Side-chain requirements for a nanobody against LYR motif-containing protein 2

A helical surface that mixes aromatic and aliphatic side chains with acidic and neutral polar ones sets a binder competing tasks. Its nonpolar groups are best hidden from water, whereas its carboxylates, amides and hydroxyls are costly to bury unless they receive new partners. The site considered here, on LYR motif-containing protein 2 from Microgastrinae, is a surface of this kind, and the binder is a nanobody (VHH).

The target sequence, which may represent one domain of the protein, is: MLNKISSSSMNLKQFLVRQQVITLYRNILRTIRKIPAKEDQNYFLDWARSEFKANKSITDEFAIKSLIVHGENSMKELEKNLNYSK

The starting nanobody is: QVQLQESGGGLVQAGGSLRLSCAASGNTSSINIMGWYRQAPGKEREFVAGILSGMESYADSVKGRFTISRDNAKNTVYLQMNSLKPEDTAVYYCAAKSILGTGRYWGQGTQVTVSS

Predicted starting complex, target first:
């Protein structure tokens, strides 16, 4: 009974966390497209690919959650810099 | 105006390490991307590494060997260069710009020479 419950919880958790990463990555790419200069877009595309490249093989929940937190903070900073007006 | 001052260049043997520093001063409020470029004799200036907050980007030739970082309190960006190769020999230039603007500021450059 213990193994059955643990296996079900791990698989569902992995699916949900991977959906969070996919959504986050898509949103980051959308934000990058708002950057005026193409050279700068390519710079941030390289960053995003490097940050999320290992995601396909990551099974450690702590490592995936750390990627999510880092990605969310990075997206906030990018949006802040793009929305600075005056 | 923004002024950029590099330091830390020098002569090092292959396999060695150097740490470059670039301090920004002046009207830095609109500067949010800082980075490093390099130019070897007879070649075009090429991108090495850049940073905005924690978002780092690297040229393929230096990935895994070089690390860029920034100390916002000091308005200083660093380039830690490990496992240096003779091909890394170049003048290294600090650069700073606004992600929203077209202006870019350059430092004077610092020579890095990697001997075999």
């Amino acid at each position: 009974m213990l193994n059955k419950i643990s296996s079900s919880s791990m698989n569902l958790k992995q699916f949900l966390v991977r959906q969070q990463v996919i959504t986050l990555y898509r949103n980051i790419l959308r934000t990058i497209r708002k950057i005026p200069a193409k050279e700068d877009q390519n710079y941030f595309l390289d960053w995003a690919r490097s940050e999320f490249k290992a995601n396909k093989s990551i099974t450690d929940e702590f490592a995936i959650k750390s990627l999510i937190v880092h990605g969310e903070n990075s997206m906030k900073e990018l949006e802040k810099n793009l929305n600075y007006s005056k | 105006q923004v002024q950029l001052q590099e330091s830390g260049g020098g002569l090092v043997q292959a396999g060695g390490s150097l740490r470059l520093s670039c301090a920004a001063s002046g009207n830095t409020s609109s500067i949010n991307i800082m980075g490093w470029y390099r130019q070897a004799p007879g070649k075009e200036r090429e991108f090495v590494a850049g940073i905005l907050s924690g978002m780092e980007s690297y040229a393929d030739s230096v990935k895994g060997r070089f690390t860029i970082s920034r100390d916002n309190a000091k308005n200083t960006v660093y380039l830690q260069m490990n496992s240096l190769k003779p091909e890394d020999t170049a003048v290294y230039y600090c650069a700073a710009k606004s992600i929203l603007g077209t202006g870019r500021y350059w430092g004077q450059g610092t020579q890095v020479t990697v001997s075999s």

Residues are numbered sequentially along each chain, without an antibody numbering scheme. All structures and binding effects described here are computed estimates, which only experiments could confirm. Each round makes one or more replacements in the parent sequence, meaning the best design up to that point, and is judged against it.

(1) The double replacement S57W/L100G, in CDR2 and CDR3 respectively, is strongly favored by the calculation. The starting nanobody cannot be placed reliably on the target, whereas the variant takes up a defined position. Its W57 lies against target Y43, F44 and W47, and the backbone of its G100 forms a hydrogen bond to target D40. An indole offers this aromatic cluster a broad nonpolar face that serine lacks, and removing the leucine may let CDR3 approach the carboxylate. Because the replacements arrive together, this round cannot divide the credit between them. Both enter the parent sequence.

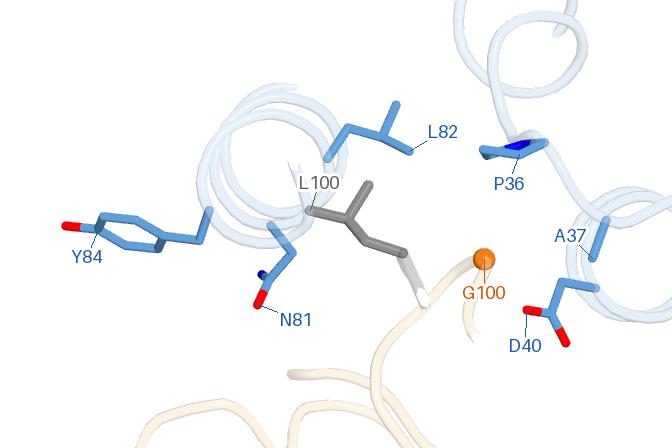
L100G is shown with target P36, A37, D40, N81, L82 and Y84, with the old side chain in gray, the new one in orange and target residues in blue, as in all close-ups. Only one of the repeated predictions is pictured each time, with dashes for its possible hydrogen bonds; the text goes by what most predictions agree on, which may be fewer bonds.

(2) G50V, at the start of CDR2, ranks far worse. Binder G50 has no persistent contact with the target, yet with valine here the model no longer settles on a binding mode. Lost contacts at this position therefore cannot be the explanation. A plausible inference is that the branched side chain crowds its neighbors or disturbs a backbone conformation that glycine allows. The parent sequence keeps G50.

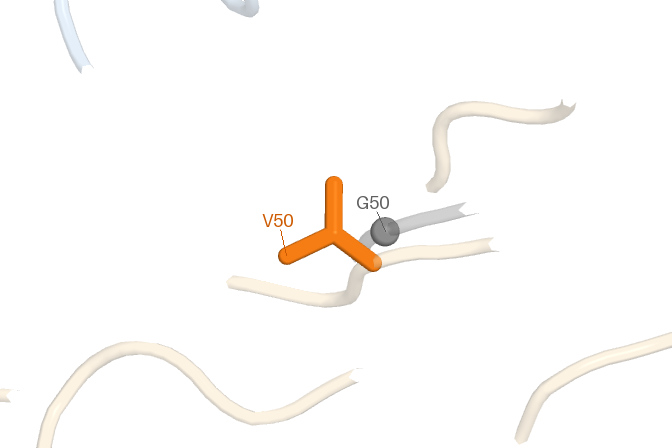
G50V is shown on the binder, with no target residue near enough to be drawn.

(3) With L52F in CDR2, the modelled interaction gets weaker. The leucine rests against target F44 and N81, and phenylalanine retains these partners while also reaching target L78. Elsewhere, however, binder N32 loses its packing against target N81, and binder S53 loses its hydrogen bond to target E77. The larger, more rigid ring appears to gain its extra contact by displacing nearby polar residues, and the replacement is not kept.

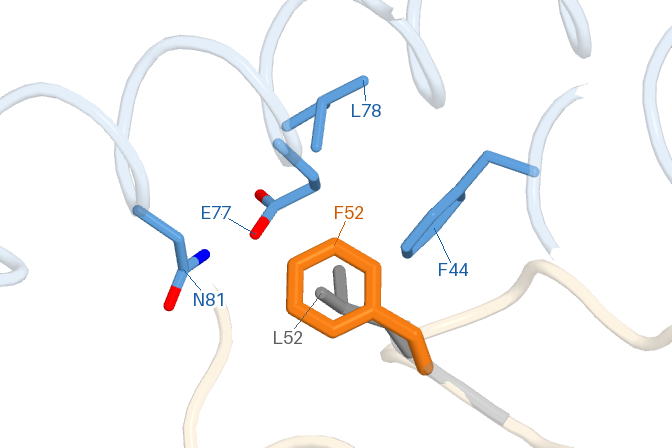
L52F is shown among target F44, E77, L78 and N81.

(4) S53H/I99V, which alters CDR2 and CDR3 together, is predicted to diminish binding greatly. In the parent sequence, S53 sits against target E77 and hydrogen bonds to it, while I99 meets a largely nonpolar patch formed by target I35, F44, N81 and L82. The variant has no dependable placement. Histidine may be too bulky to reproduce the serine's hydrogen bond, and valine, shorter by a carbon, may underfill the patch. Either or both could be responsible, and neither is carried forward.

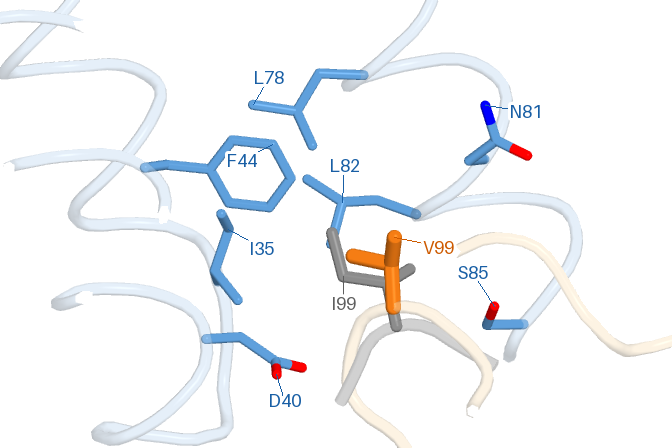
I99V is shown with target I35, D40, F44, L78, N81, L82 and S85.

(5) The calculation strongly disfavors W57R in CDR2. Where tryptophan covers target Y43, F44 and W47, arginine lies along target Y43 and D46 and forms a salt bridge with the latter. The surrounding interface also shifts. The backbones of binder G50 and I51 replace binder Y37 as hydrogen-bond partners of target Y43, and binder I99 withdraws from target N81 and L82. The new polar interactions seem a poor exchange for the lost burial of nonpolar surface, so W57 stays.

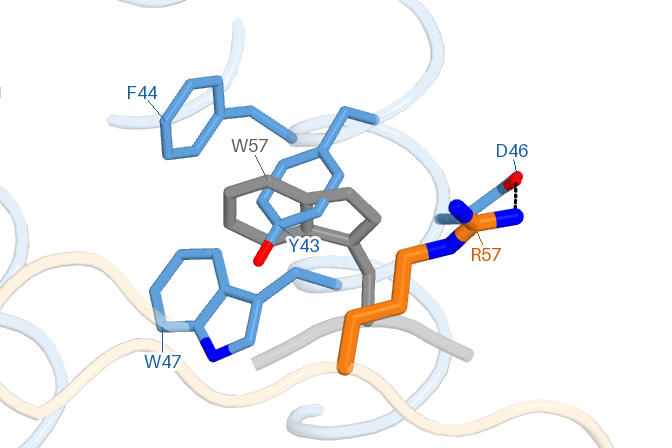
W57R is shown beside target Y43, F44, D46 and W47.

(6) The conservative CDR1 replacement I33V ranks worse than the parent sequence. Isoleucine reaches target F44, but valine makes no lasting contact with the target, and the hydrogen bond from binder Y37 to target Y43 also disappears. The shorter side chain presumably leaves the phenyl ring less well enclosed in this arrangement of the complex. Isoleucine is retained.

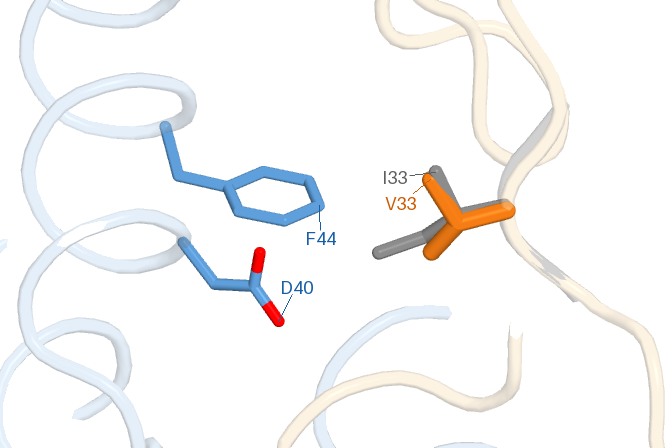
I33V is shown with target D40 and F44.

(7) I99L, an exchange of isomers in CDR3, is disfavored by the calculation. Leucine touches the same target residues as isoleucine, namely I35, F44, N81 and L82, and the losses occur elsewhere. Binder I33 leaves target F44, binder L52 leaves target N81, and binder Y37 no longer hydrogen bonds to target Y43. Moving the branch point probably changes how the nanobody sits, which suggests that shape matters here even at constant volume. The parent sequence is unchanged.

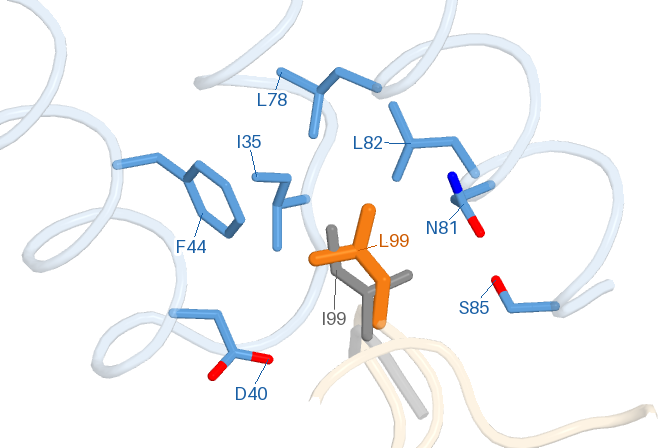
I99L is shown amid target I35, D40, F44, L78, N81, L82 and S85.

(8) G100N in CDR3 is predicted to boost binding. The glycine's backbone hydrogen bond to target D40 gives way to a hydrogen bond from asparagine to the backbone of target L82. That residue lies near the end of a helix, where main-chain groups often lack partners and an amide could usefully supply one. The gain comes despite the loss of the contact between binder I33 and target F44 and of the hydrogen bond between binder Y37 and target Y43, so neither appears indispensable. N100 joins the parent sequence.

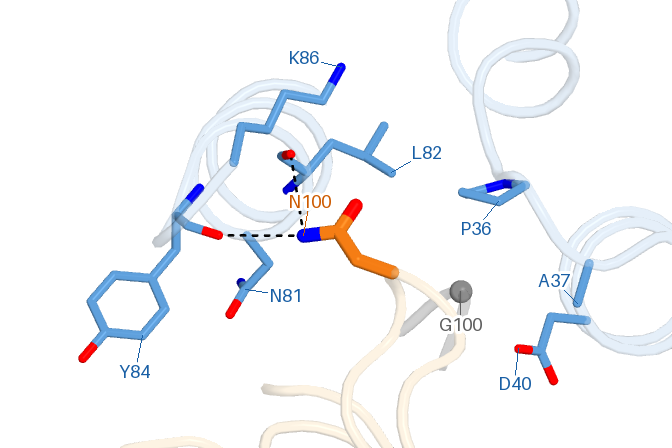
G100N is shown with target P36, A37, D40, N81, L82, Y84 and K86.

(9) The modelled interaction becomes much weaker with N32H in CDR1. Binder N32 lies against target N81 and hydrogen bonds to it, a natural pairing because each amide can both donate and accept. With histidine, the calculation finds no convincing arrangement of the complex. Although imidazole can also form hydrogen bonds, its greater bulk and differently placed polar atoms probably do not suit this spot. The replacement is discarded.

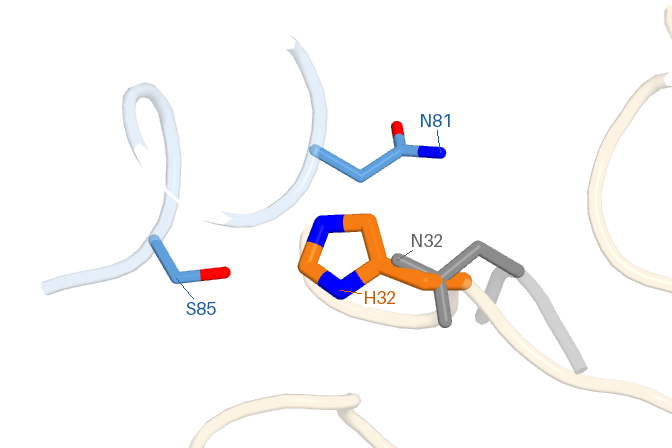
N32H is shown next to target N81 and S85.

(10) L52K/I99L, spanning CDR2 and CDR3, ranks far below the parent sequence. Before the change, binder L52 and I99 both bear on target F44 and N81, with I99 also meeting target I35 and L82. Afterwards the nanobody has no well-defined position. I99L alone was unfavorable in round 7 but preserved a binding mode, which suggests that a charged lysine beside the phenyl ring adds its own penalty. The inference is tentative, because L52K is not tested alone and the parent sequence has since changed. Both replacements are dropped.

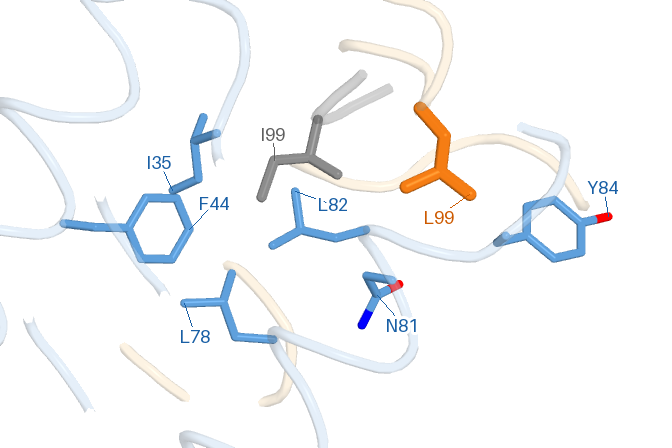
I99L is shown with the variant laid onto the earlier design's pose, near target I35, F44, L78, N81, L82 and Y84.

(11) G54Q in CDR2 makes the modelled interaction stronger. Glycine only grazes target H70, whereas glutamine extends to target S74, lying against it and forming a hydrogen bond. A flexible side chain with a neutral polar tip seems well matched to this part of the helix, since it can span the gap and give the serine a partner. No other contact is given up, and Q54 is adopted into the parent sequence.

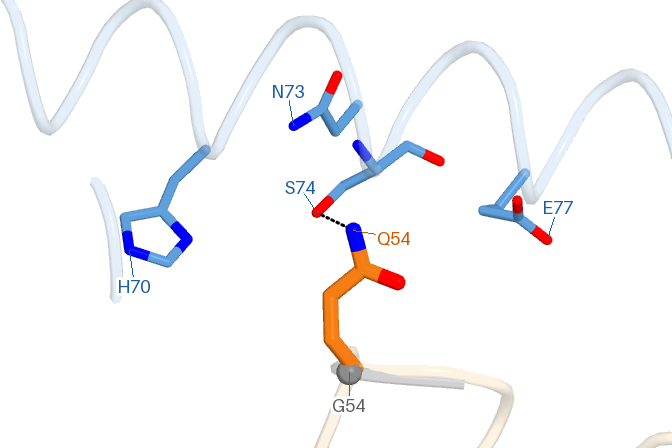
G54Q is shown with target H70, N73, S74 and E77.

(12) G50V, now made in the CDR2 of a parent sequence containing Q54 and N100, is again heavily disfavored. As in round 2, the glycine has no regular partner on the target and the valine variant cannot be positioned with confidence. The hydrogen bonds acquired in the meantime evidently do not compensate, which points to a local need for glycine's small size or conformational freedom. G50 remains.

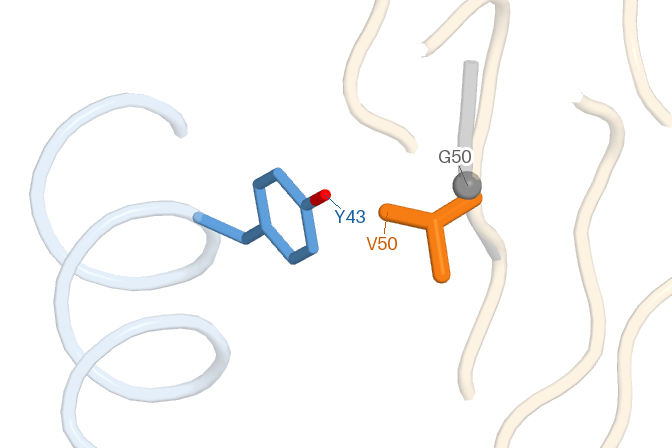
G50V is shown near target Y43.

(13) W57S, which restores the starting residue at this CDR2 position, is predicted to diminish binding sharply. In the current parent sequence the tryptophan leans on target Y43 and F44, and with serine no reliable complex emerges. A small hydroxyl side chain presumably cannot cover these rings. This reversion isolates position 57 and supports the view that the tryptophan contributed to the gain in round 1, although it does not reveal what L100G added. W57 is kept.

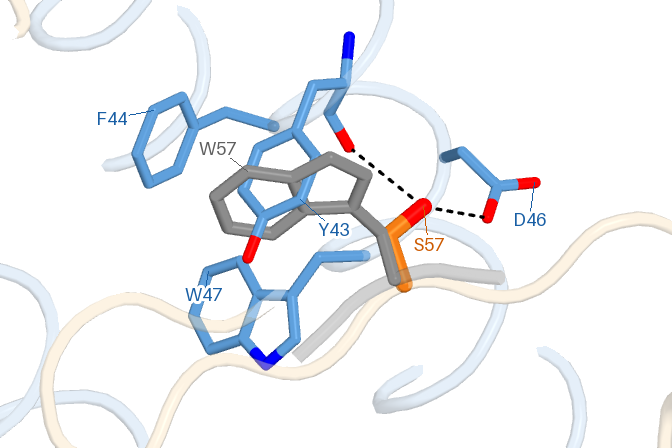
W57S is shown with target Y43, F44, D46 and W47.

(14) The pair G50V/G103D, in CDR2 and CDR3, ranks much worse. This time a binding mode is obtained, in which V50 touches target Y43, while position 103 has no stable target contact as either glycine or aspartate. Hydrogen bonds appear from binder N32, Y37 and S53 to target S85, Y43 and E77, respectively, but binder W57 and I99 both lose target F44. Valine may act as a wedge that lifts these residues off the phenyl ring. Its behavior alone would suffice to explain the outcome, so little can be concluded here about G103D. Neither is retained.

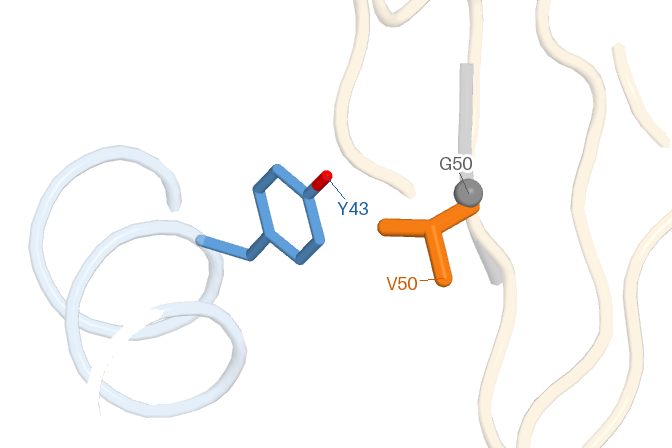
G50V is shown alongside target Y43.

(15) I99F in CDR3 leaves the modelled interaction far weaker. Phenylalanine keeps the isoleucine's contacts with target I35, F44, N81 and L82 and adds target L78, but the adjacent binder residue, N100, loses its hydrogen bond to the backbone of target L82. The ring may be pushing the loop out of position. As with L52F, touching more of the target does not ensure a better fit, and the parent sequence keeps isoleucine.

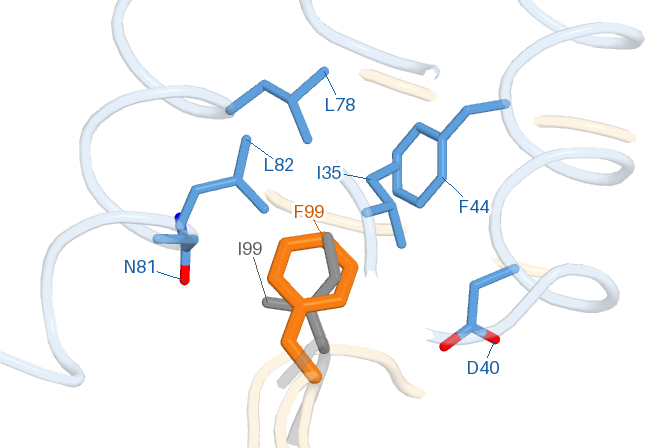
I99F is shown among target I35, D40, F44, L78, N81 and L82.

(16) G50V/G101S, again combining CDR2 and CDR3 replacements, is strongly disfavored by the calculation. Neither glycine consistently engages the target. In the variant, V50 meets target Y43 and S101 brushes target A37 and D40, while binder W57 gains contact with target W47 and binder K97 with target D40. These added contacts do not explain the result. It agrees with every other variant containing V50, although a separate cost from S101 cannot be excluded, and both replacements are set aside.

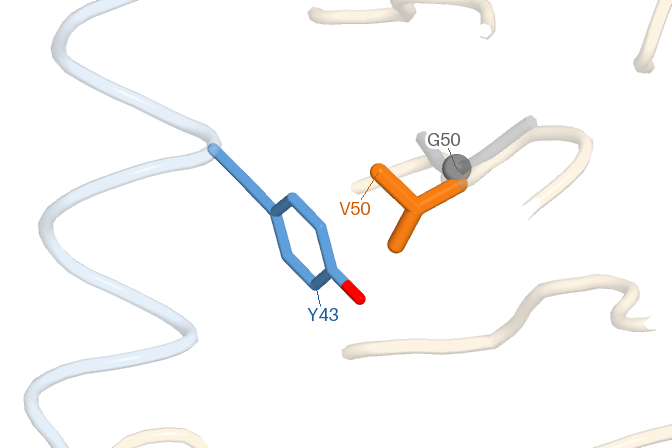
G50V is shown together with target Y43.

(17) S29Y in CDR1 ranks about level with the parent sequence. Serine makes only glancing contact with target Y84, whereas tyrosine settles against it, and binder W57 also picks up target W47. The aromatic pairing lies toward the end of the target chain, where it may be too exposed or mobile to yield a net benefit. The replacement is not carried forward.

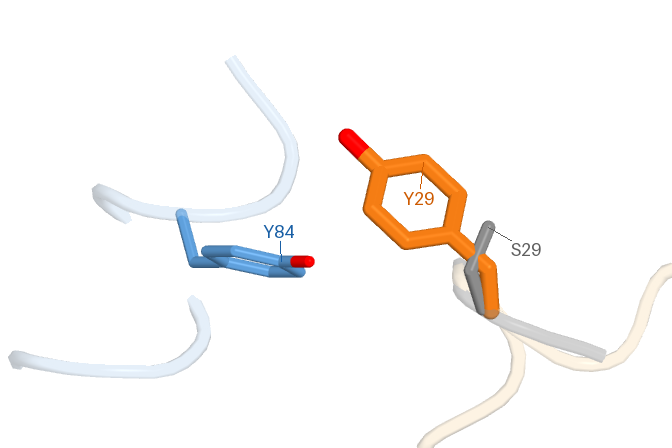
S29Y is shown beside target Y84.

(18) G103D alone, in CDR3, leaves predicted binding essentially unchanged. Neither glycine nor aspartate has a sustained contact with the target, so the added carboxylate probably stays in solvent. This neutral result strengthens the inference that G50V caused the decline in round 14. The parent sequence retains G103.

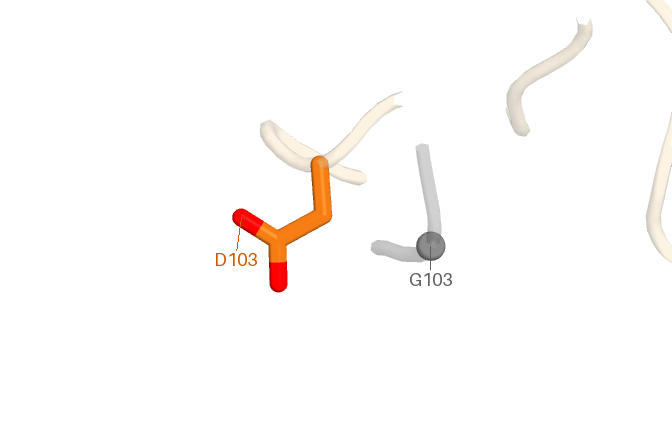
G103D is shown with the old binder laid onto the new pose, and no target residue lies close enough to be drawn.

The best design overall is the parent sequence established in round 11, which differs from the start by G54Q/S57W/L100N. It ranks far better than the starting nanobody, although its interface is predicted with only moderate confidence.

Its sequence is: QVQLQESGGGLVQAGGSLRLSCAASGNTSSINIMGWYRQAPGKEREFVAGILSQMEWYADSVKGRFTISRDNAKNTVYLQMNSLKPEDTAVYYCAAKSINGTGRYWGQGTQVTVSS

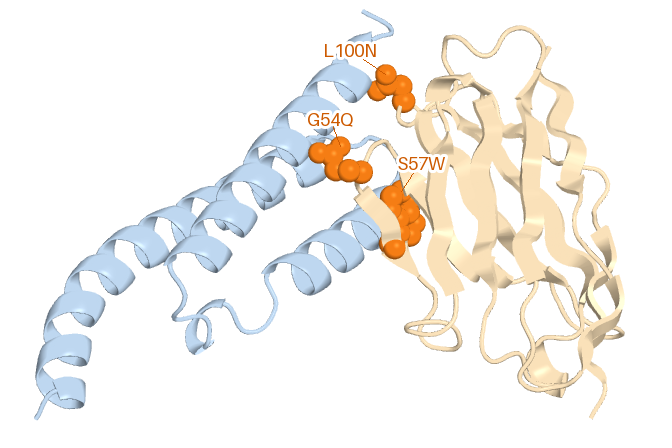
The whole final complex is shown with the target in pale blue, the binder in pale orange and the side chains that differ from the start as orange spheres.

The predictions favor a binder that fits nonpolar side chains closely around target F44. Binder position 57 calls for a broad aromatic residue, with tryptophan covering target Y43 and F44. Positions 52 and 99 call for aliphatic residues of particular shapes: leucine at 52 against target F44 and N81, and isoleucine at 99 against target I35, F44, N81 and L82. Binder M55 extends this core across target F44, W47, S74 and L78, and the binder's framework residue F47 meets target Y43, although neither position is tested by replacement.

Around the core, the predictions favor neutral amides that reach specific partners, with binder N32 bonding to target N81, binder Q54 to target S74 and binder N100 to the backbone of target L82. Binder S53 lies against target E77, and binder K97, also untested, forms a salt bridge with target D40. The changes to avoid in the binder, according to the calculation, are valine in place of G50, a small or charged residue at 57, phenylalanine at 52 or 99, histidine at 32, and even the conservative I33V and I99L. Additional contacts are not expected to help when they come at the expense of the fit around target F44 or the hydrogen bonds that border it.